# A nanobody against an Asp23/Gls24 family protein

The starting design is a 113-residue nanobody that sets its three CDR loops against a helix and a neighbouring loop of its target, an Asp23/Gls24 family envelope stress response protein from Actinokineospora.

Target: MSPEDRGTLTIAPSVVRRVAERAADSTPGAARTAGALGMGRHGAAADVDGDGPQVRLRVELALRYPAELRSVAAAVRARVADEVERITGYQVRRVEVVVTGLVAPTGKRVE

Starting design: DVQLQASGGGSVQAGGSLRLSCVASQNISSFASIGWYRQVPGSQRERVALIYGDNPDYAGSVEGRFTISRDNAKNSIYLQMNNLKPEDSAVYYCRARDEDPYWGQGTQVTVSS

This is the structural model for those sequences.
């Protein structure tokens, strides 16, 4: 058996990356950087090593402050792994989470 | 070595309710995620509801009908299943995850028309 596995779909790293970024951004505690200066991405950024059936991921994102950084980072790690595995069928060997910044809460004020 | 014991399955008619429980042998707050999957014979296990940190995440097919909750003092998680449908019939598994997943023994849920 296994000829089906040898002829199966190869998923482009850009697709895997996008899945990982969306999963990270959907994790409570994840922050998007607000930036009138930024014209690029304002959410999580992912890098993918490998093109299947096993991949390693590195995810960079900001977190909302105050936050339990270890707890939120662990939640990002688990959610990213779960979603990439579910959508692509790949095995995620590792997810490295890098906290690149902290975003303070912004309250609206009554004028 | 993580042990997870699921219970609370049974048979109900469509529209009925069940509550599943899962007791862990370790502190459940130490896992990055914990929750429920289900499996119909011949299919792969599918996500039902997971808690990532303090935040629940539901499969679309159960959102609004199922509620996951956690009691850290009892080392337990629960799945309240309301408005059950025949397509909810499955073996339900408790899962905890850091890097690798740990699975409990399943509990059967059967929903008849």
């Amino acid at each position: 058996m296994s000829p089906e596995d040898r002829g199966t779909l190869t998923i482009a790293p850009s697709v895997v990356r996008r899945v990982a970024e969306r999963a990270a951004d959907s994790t409570p505690g994840a922050a998007r950087t607000a930036g009138a200066l930024g014209m690029g991405r304002h959410g999580a950024a992912a890098d993918v090593d490998g093109d299947g059936p096993q991949v390693r991921l590195r995810v960079e994102l900001a977190l909302r402050y105050p936050a339990e950084l270890r707890s939120v980072a662990a939640a990002v790690r688990a959610r990213v792994a779960d979603e990439v595995e579910r959508i692509t069928g790949y095995q995620v060997r590792r997810v490295e989470v890098v906290v690149t910044g902290l975003v303070a809460p912004t309250g609206k004020r009554v004028e | 070595d993580v042990q997870l014991q699921a219970s609370g399955g049974g048979s109900v008619q469509a529209g009925g309710s069940l509550r599943l429980s899962c007791v862990a042998s370790q502190n459940i707050s130490s896992f990055a995620s914990i929750g429920w999957y289900r499996q119909v014979p011949g299919s792969q296990r599918e996500r039902v509801a997971l808690i990532y940190g303090d935040n629940p995440d539901y499969a679309g097919s159960v959102e609004g009908r199922f509620t996951i909750s956690r009691d850290n003092a009892k080392n337990s998680i629960y799945l309240q299943m309301n408005n059950l449908k025949p397509e909810d019939s499955a073996v339900y598994y408790c899962r905890a995850r850091d890097e690798d997943p740990y699975w409990g023994q399943g509990t059967q849920v059967t929903v008849s028309s």

Numbering is sequential along each chain, not an antibody scheme. The binder's Tyr52 lies across target Ala75, Ala78, Arg79 and Asp82, flanked by small packing contacts and salt bridges. Every structure and binding outcome here is a computed prediction, not a measurement. Each variant alters the best binder so far, called the parent, and is compared with it.

## The helix face around target Asp82

Q: Tyr52 packs against the helix and hydrogen-bonds to target Asp82, while Asn55 touches target Pro28. How do tyrosine 52 to threonine and asparagine 55 to threonine affect predicted affinity?

A: Predicted affinity falls sharply, and no reliable pose emerges. Threonine may be too short to replace the ring, though either substitution could contribute.

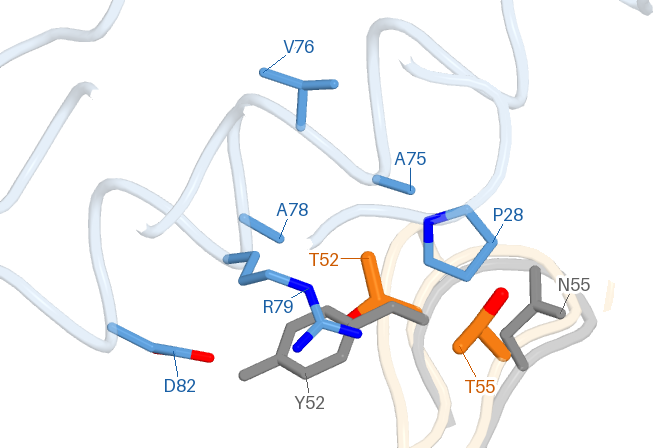
Threonines 52 and 55 (orange) and the old side chains (gray) on the parent's pose, with target Pro28, Arg79 and Asp82 (blue). Each close-up shows one of several predicted models, with close polar atoms joined by dashes; some don't hold up in repeat predictions, and the text doesn't count them.

Q: Ser33 grazes target Ala78 and Asp82, and Arg97 forms salt bridges with target Asp82 and Glu85. Does serine 33 to glycine with arginine 97 to leucine qualify as an improvement?

A: It doesn't; predicted binding is about level, and the parent stays. The binder shifts pose, Gly33 has no steady contact, and Leu97 makes a backbone hydrogen bond to target Arg77. The rearrangement may offset the lost bridges.

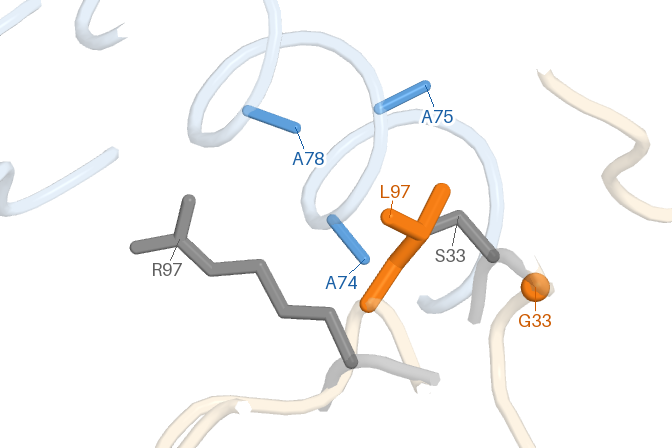
Gly33 and Leu97 near target Ala74, Ala75 and Ala78, with the parent overlaid on the new pose.

Q: Tyr52 and Arg97 both engage target Asp82. Does tyrosine 52 to tryptophan with arginine 97 to methionine enhance predicted affinity?

A: No, it is greatly diminished, with no dependable placement. A bulkier ring, the lost charge or both may be responsible.

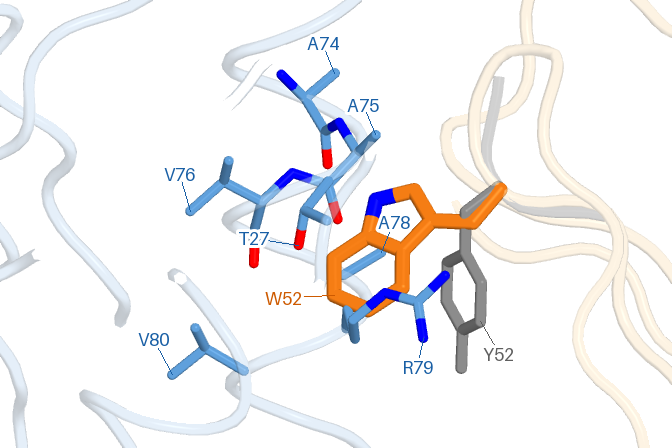
Trp52 on the parent's pose, near target Ala75, Ala78 and Arg79.

Q: Tyr52 and Arg95 hold target Asp82, and Asp57 pairs with target Arg79. Would tyrosine 52 to aspartate, aspartate 57 to alanine and arginine 95 to glutamate strengthen the modelled grip?

A: No, the modelled grip weakens severely and the pose is uncertain. Two salt-bridge partners disappear, and the new acids probably repel target Asp82.

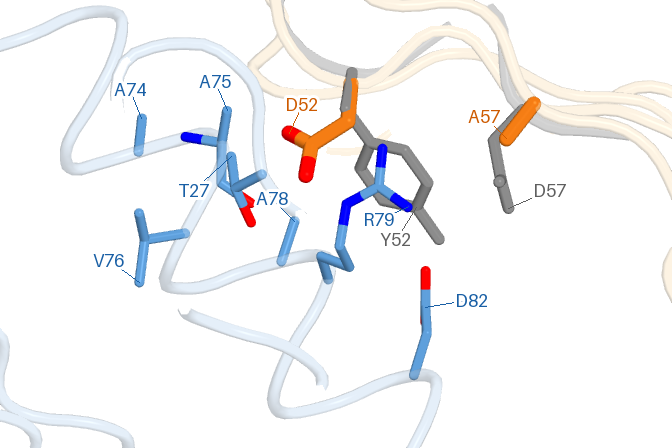
Asp52 and Ala57 on the parent's pose, near target Arg79 and Asp82.

## Target Pro28 and the helix around Ala74

Q: Asn55 rests on target Pro28. Does asparagine 55 to lysine strengthen or weaken the predicted complex?

A: It does neither appreciably, so the parent stays. Lys55 also rests on the proline, apparently an even trade.

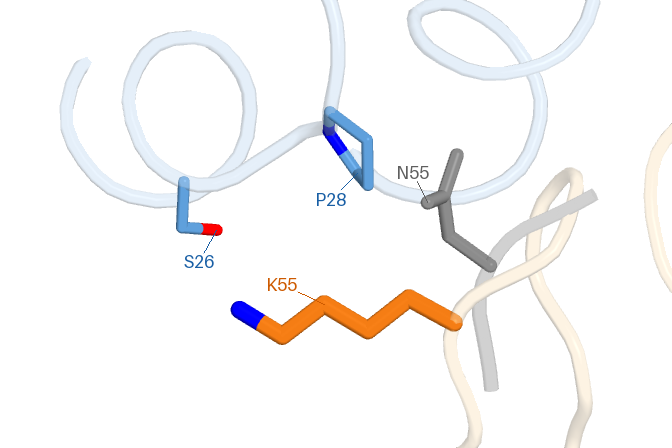
Asparagine 55 to lysine, beside target Ser26 and Pro28.

Q: Ala32 sits against target Ala74. What does alanine 32 to threonine do to predicted affinity?

A: It drops steeply, and the binder finds no convincing pose. The space probably fits a methyl group but not a branched side chain.

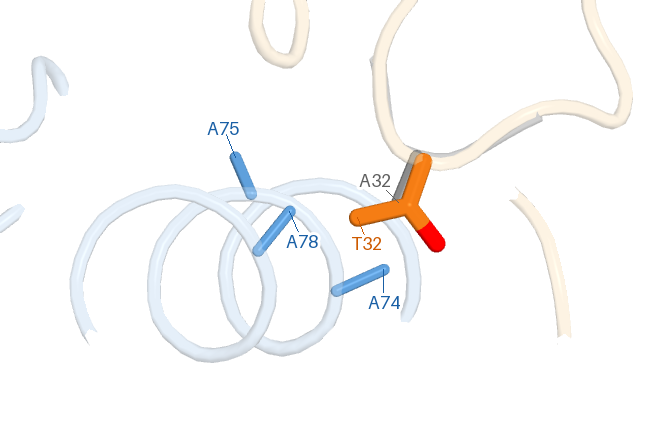
Thr32 on the parent's pose, near target Ala74, Ala75 and Ala78.

Q: Asp57 pairs with target Arg79, and Arg97 with target Asp82 and Glu85. Is aspartate 57 to histidine with arginine 97 to glycine worth keeping?

A: It isn't; predicted binding is far weaker, with no settled pose. Losing salt bridges from two loops at once is a plausible cause.

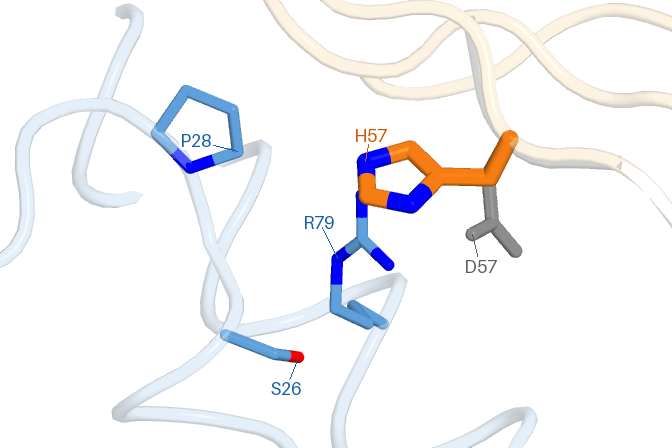
His57 on the parent's pose, near target Pro28 and Arg79.

Q: Ala32 meets target Ala74 with its methyl side chain. Does alanine 32 to leucine raise predicted affinity above the parent's?

A: No, it is much lower, and placement is unreliable. Nonpolar leucine fares like threonine, which points to size as the problem.

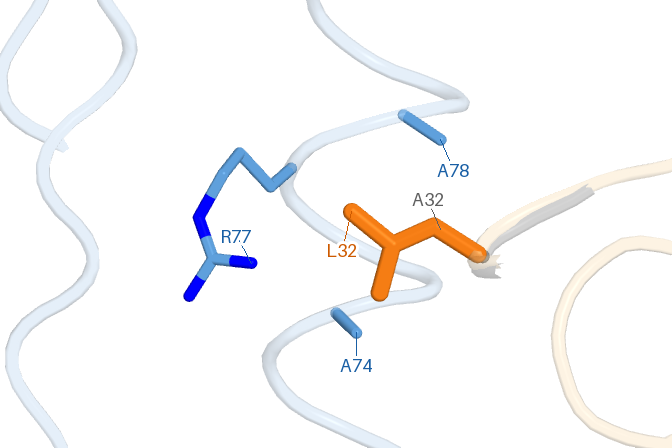
Leu32 on the parent's pose, near target Ala74, Arg77 and Ala78.

Q: Gly53 brushes target Ser71 and Ala75. Would glycine 53 to leucine tighten the modelled grip?

A: Yes, predicted binding strengthens, and this variant becomes the parent. Leu53 packs against target Ser71, Val72 and Ala75, probably covering a largely nonpolar patch that glycine leaves open. Tyr52 stops packing against target Asp82 but keeps its hydrogen bond.

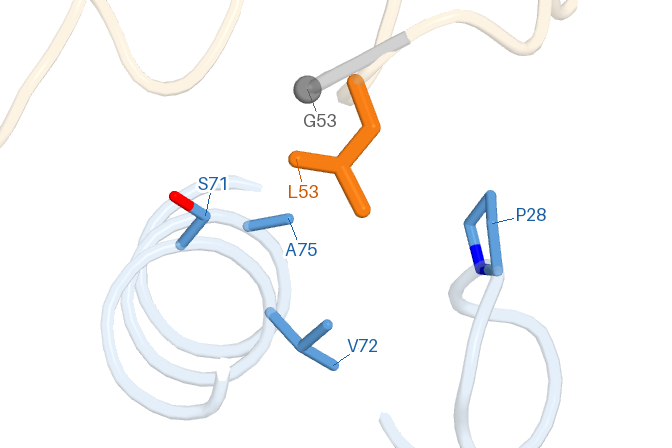
Glycine 53 to leucine, with target Pro28, Ser71, Val72 and Ala75.

## Target Ala78 and its surroundings

Q: Tyr52 now lies on target Ala78 and Arg79 and hydrogen-bonds to target Asp82. Does tyrosine 52 to lysine strengthen or weaken the predicted complex?

A: It weakens it greatly, leaving no trustworthy pose. Even near an acid, a flexible positive chain seems a poor replacement for the flat ring and its hydroxyl.

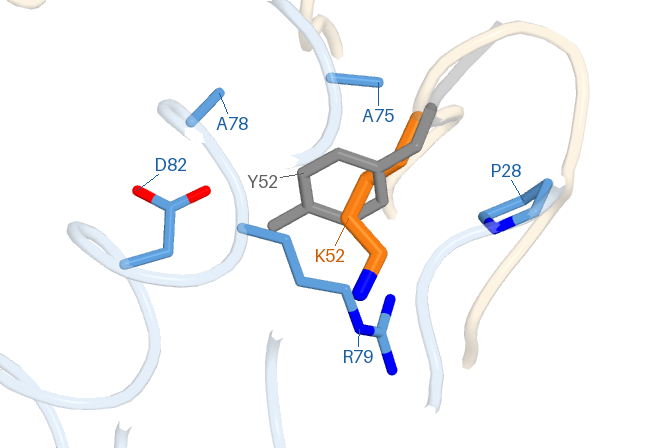
Lys52 on the parent's pose, near target Ala78, Arg79 and Asp82.

Q: Ser33 skims target Ala78 and Asp82, Ile34 has no steady contact, and Arg97 bridges target Asp82 and Glu85. How do serine 33 to alanine, isoleucine 34 to threonine and arginine 97 to lysine affect predicted affinity?

A: Predicted affinity increases, and all three carry forward. Ala33 skims target Ala78, Thr34 still lacks a steady contact, and Lys97 bridges only target Asp82. The binder's Asp57 also comes near a like charge, target Glu83. These contacts do not explain the gain.

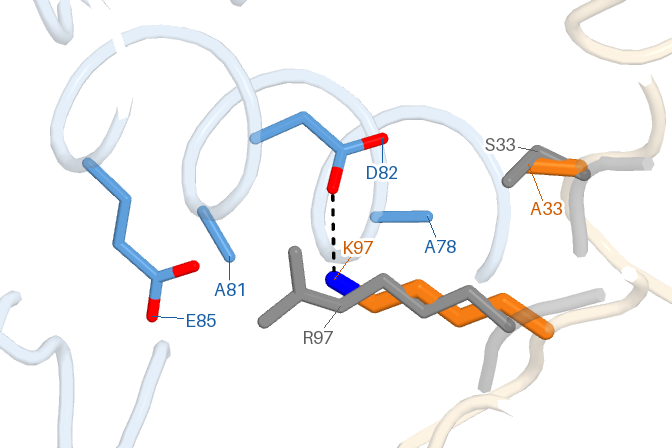
The new Ala33 and Lys97, with target Ala78, Asp82 and Glu85.

Q: Asn55 touches target Pro28, and Asp98 grazes target Ala78. Does asparagine 55 to lysine with aspartate 98 to leucine qualify as an improvement?

A: It qualifies; predicted binding rises, and both join the parent. Lys55 keeps the proline contact, while Leu98 lightly touches target Ala74 and Ala78. Lys55 alone is neutral in an earlier parent, so replacing an acid beside these alanines may be what helps, but that substitution is not tested alone.

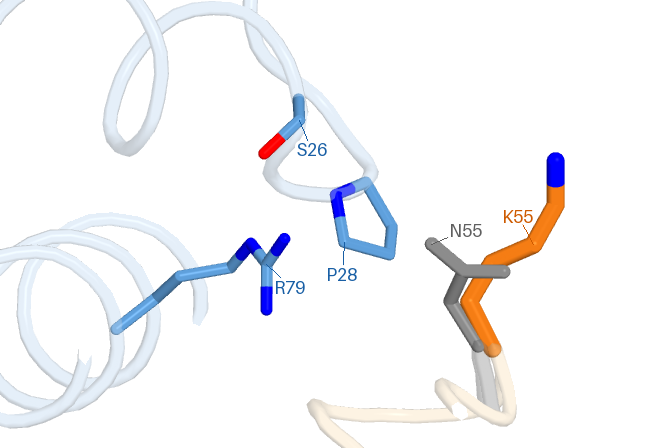
Asparagine 55 to lysine, with target Ser26, Pro28 and Arg79.

Q: Tyr52 and Arg95 engage target Asp82, and Lys55 meets target Pro28. Do tyrosine 52 to lysine, lysine 55 to proline and arginine 95 to serine enhance predicted affinity?

A: No, it is heavily diminished, with no clear pose. Lys52 alone is damaging in an earlier parent, so the cost of the other two is unknown.

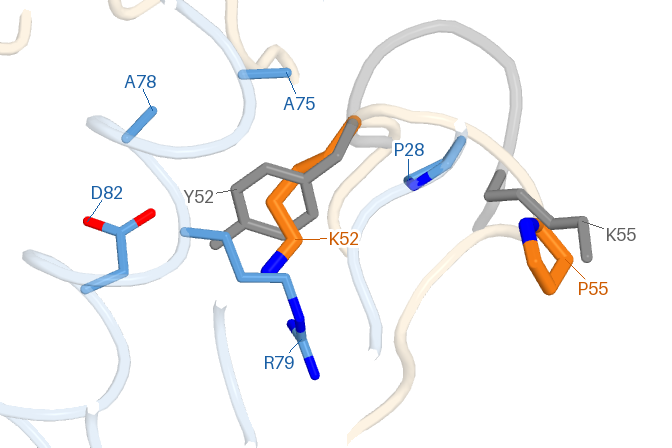
Lys52 and Pro55 on the parent's pose, near target Pro28, Arg79 and Asp82.

Q: Ala32 contacts target Ala74, Arg95 pairs with target Asp82, and Leu98 brushes target Ala74 and Ala78. Would alanine 32 to methionine, arginine 95 to glutamine and leucine 98 to tryptophan strengthen the modelled grip?

A: No, it loosens greatly, and the binder cannot be placed with confidence. Crowding near the alanines and a lost salt bridge could both contribute.

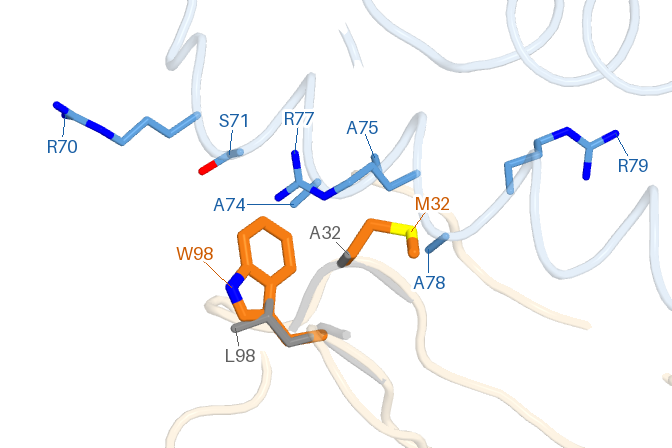
Met32 and Trp98 on the parent's pose, near target Ala74, Arg77 and Ala78.

## The helix centre and its flanks

Q: Tyr52 hydrogen-bonds to target Asp82, and Arg95 forms a salt bridge with it. Does tyrosine 52 to phenylalanine with arginine 95 to glutamate strengthen or weaken the predicted complex?

A: The predicted complex is far weaker, and its pose is doubtful. Phenylalanine lacks the hydroxyl and glutamate probably repels target Asp82, but their effects cannot be separated.

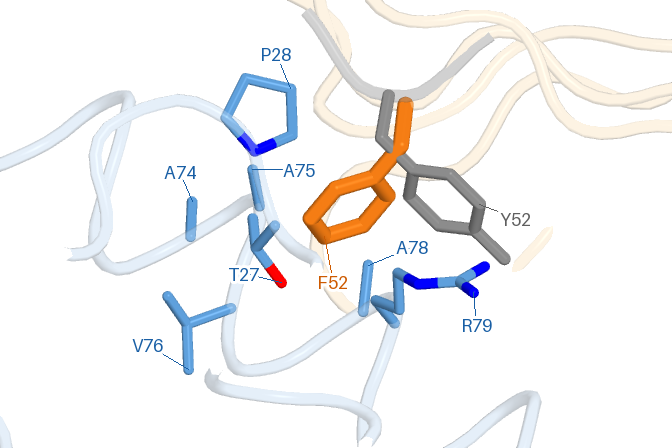
Phe52 on the parent's pose, near target Ala75, Ala78 and Arg79.

Q: Ala32 still rests on target Ala74. How does alanine 32 to aspartate affect predicted affinity?

A: Predicted affinity decreases drastically, with no reliable pose. Aspartate adds both bulk and charge to what appears to be a tight nonpolar contact.

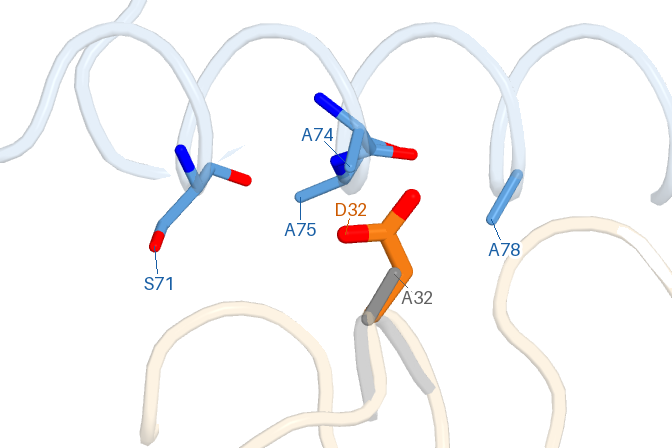
Asp32 on the parent's pose, near target Ser71, Ala74 and Ala75.

Q: Tyr52 meets target Ala78, Arg79 and Asp82, and Leu53 covers target Pro28, Ser71, Val72 and Ala75. Does tyrosine 52 to glutamine with leucine 53 to phenylalanine qualify as an improvement?

A: It doesn't; predicted binding plunges, and placement is uncertain. The missing tyrosine ring, a poorly fitting phenylalanine or both may be the cause.

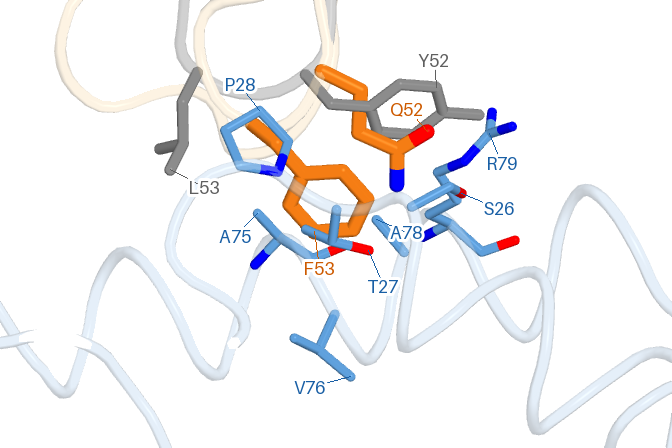
Gln52 and Phe53 on the parent's pose, near target Pro28, Ala75 and Arg79.

Q: Leu50 grazes target Asp82, and Glu99 forms a salt bridge with target Arg77. Does leucine 50 to tryptophan with glutamate 99 to tyrosine enhance predicted affinity?

A: No, predicted affinity is greatly diminished. Trp50 makes no lasting contact, and Tyr99 leans on target Arg77 without a charge pair. The binder's Arg47 leaves target Arg86 to pair with target Glu83, while Asp57 moves away from that acid and loses its bridge to target Arg79. The lost bridges probably outweigh the new one.

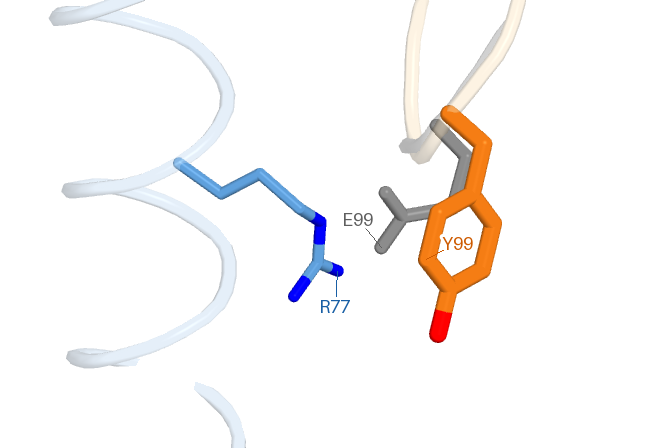
Glutamate 99 to tyrosine, beside target Arg77.

## The whole interface

The best design carries Ala33, Thr34, Leu53, Lys55, Lys97 and Leu98. It has a confidently modelled interface and is predicted to bind far better than the starting design.

Final design: DVQLQASGGGSVQAGGSLRLSCVASQNISSFAATGWYRQVPGSQRERVALIYLDKPDYAGSVEGRFTISRDNAKNSIYLQMNNLKPEDSAVYYCRAKLEDPYWGQGTQVTVSS

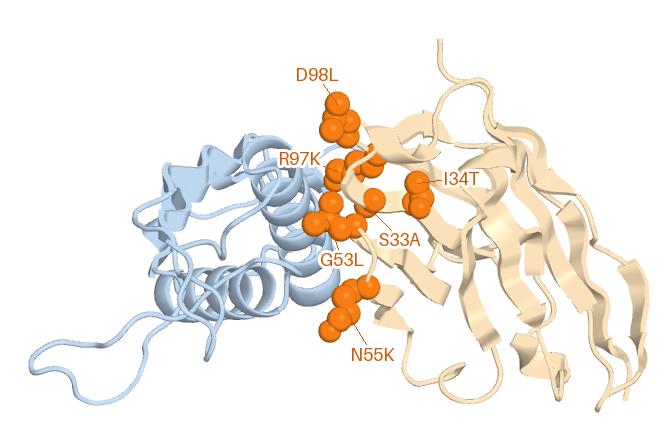
The final complex, with the target pale blue, the binder pale orange and the substituted side chains as orange spheres.

The predictions favor a binder that covers this helix's nonpolar patch and matches its charges. Tyr52 lies on target Ala78 and Arg79 and hydrogen-bonds to target Asp82. A nonpolar leucine at 53 covers target Pro28, Ser71, Val72 and Ala75, the only gain traced to a single substitution. Position 32 favors a small alanine against target Ala74, while position 55 accepts asparagine or lysine against target Pro28. Positive Arg95 and Lys97 pair with target Asp82, and acidic Asp57 and Glu99 pair with target Arg79 and Arg77, respectively.

The predictions argue against enlarging Ala32 or replacing Tyr52. They also disfavor removing the charges at 57, 95 and 99, though that evidence comes only from variants with several substitutions.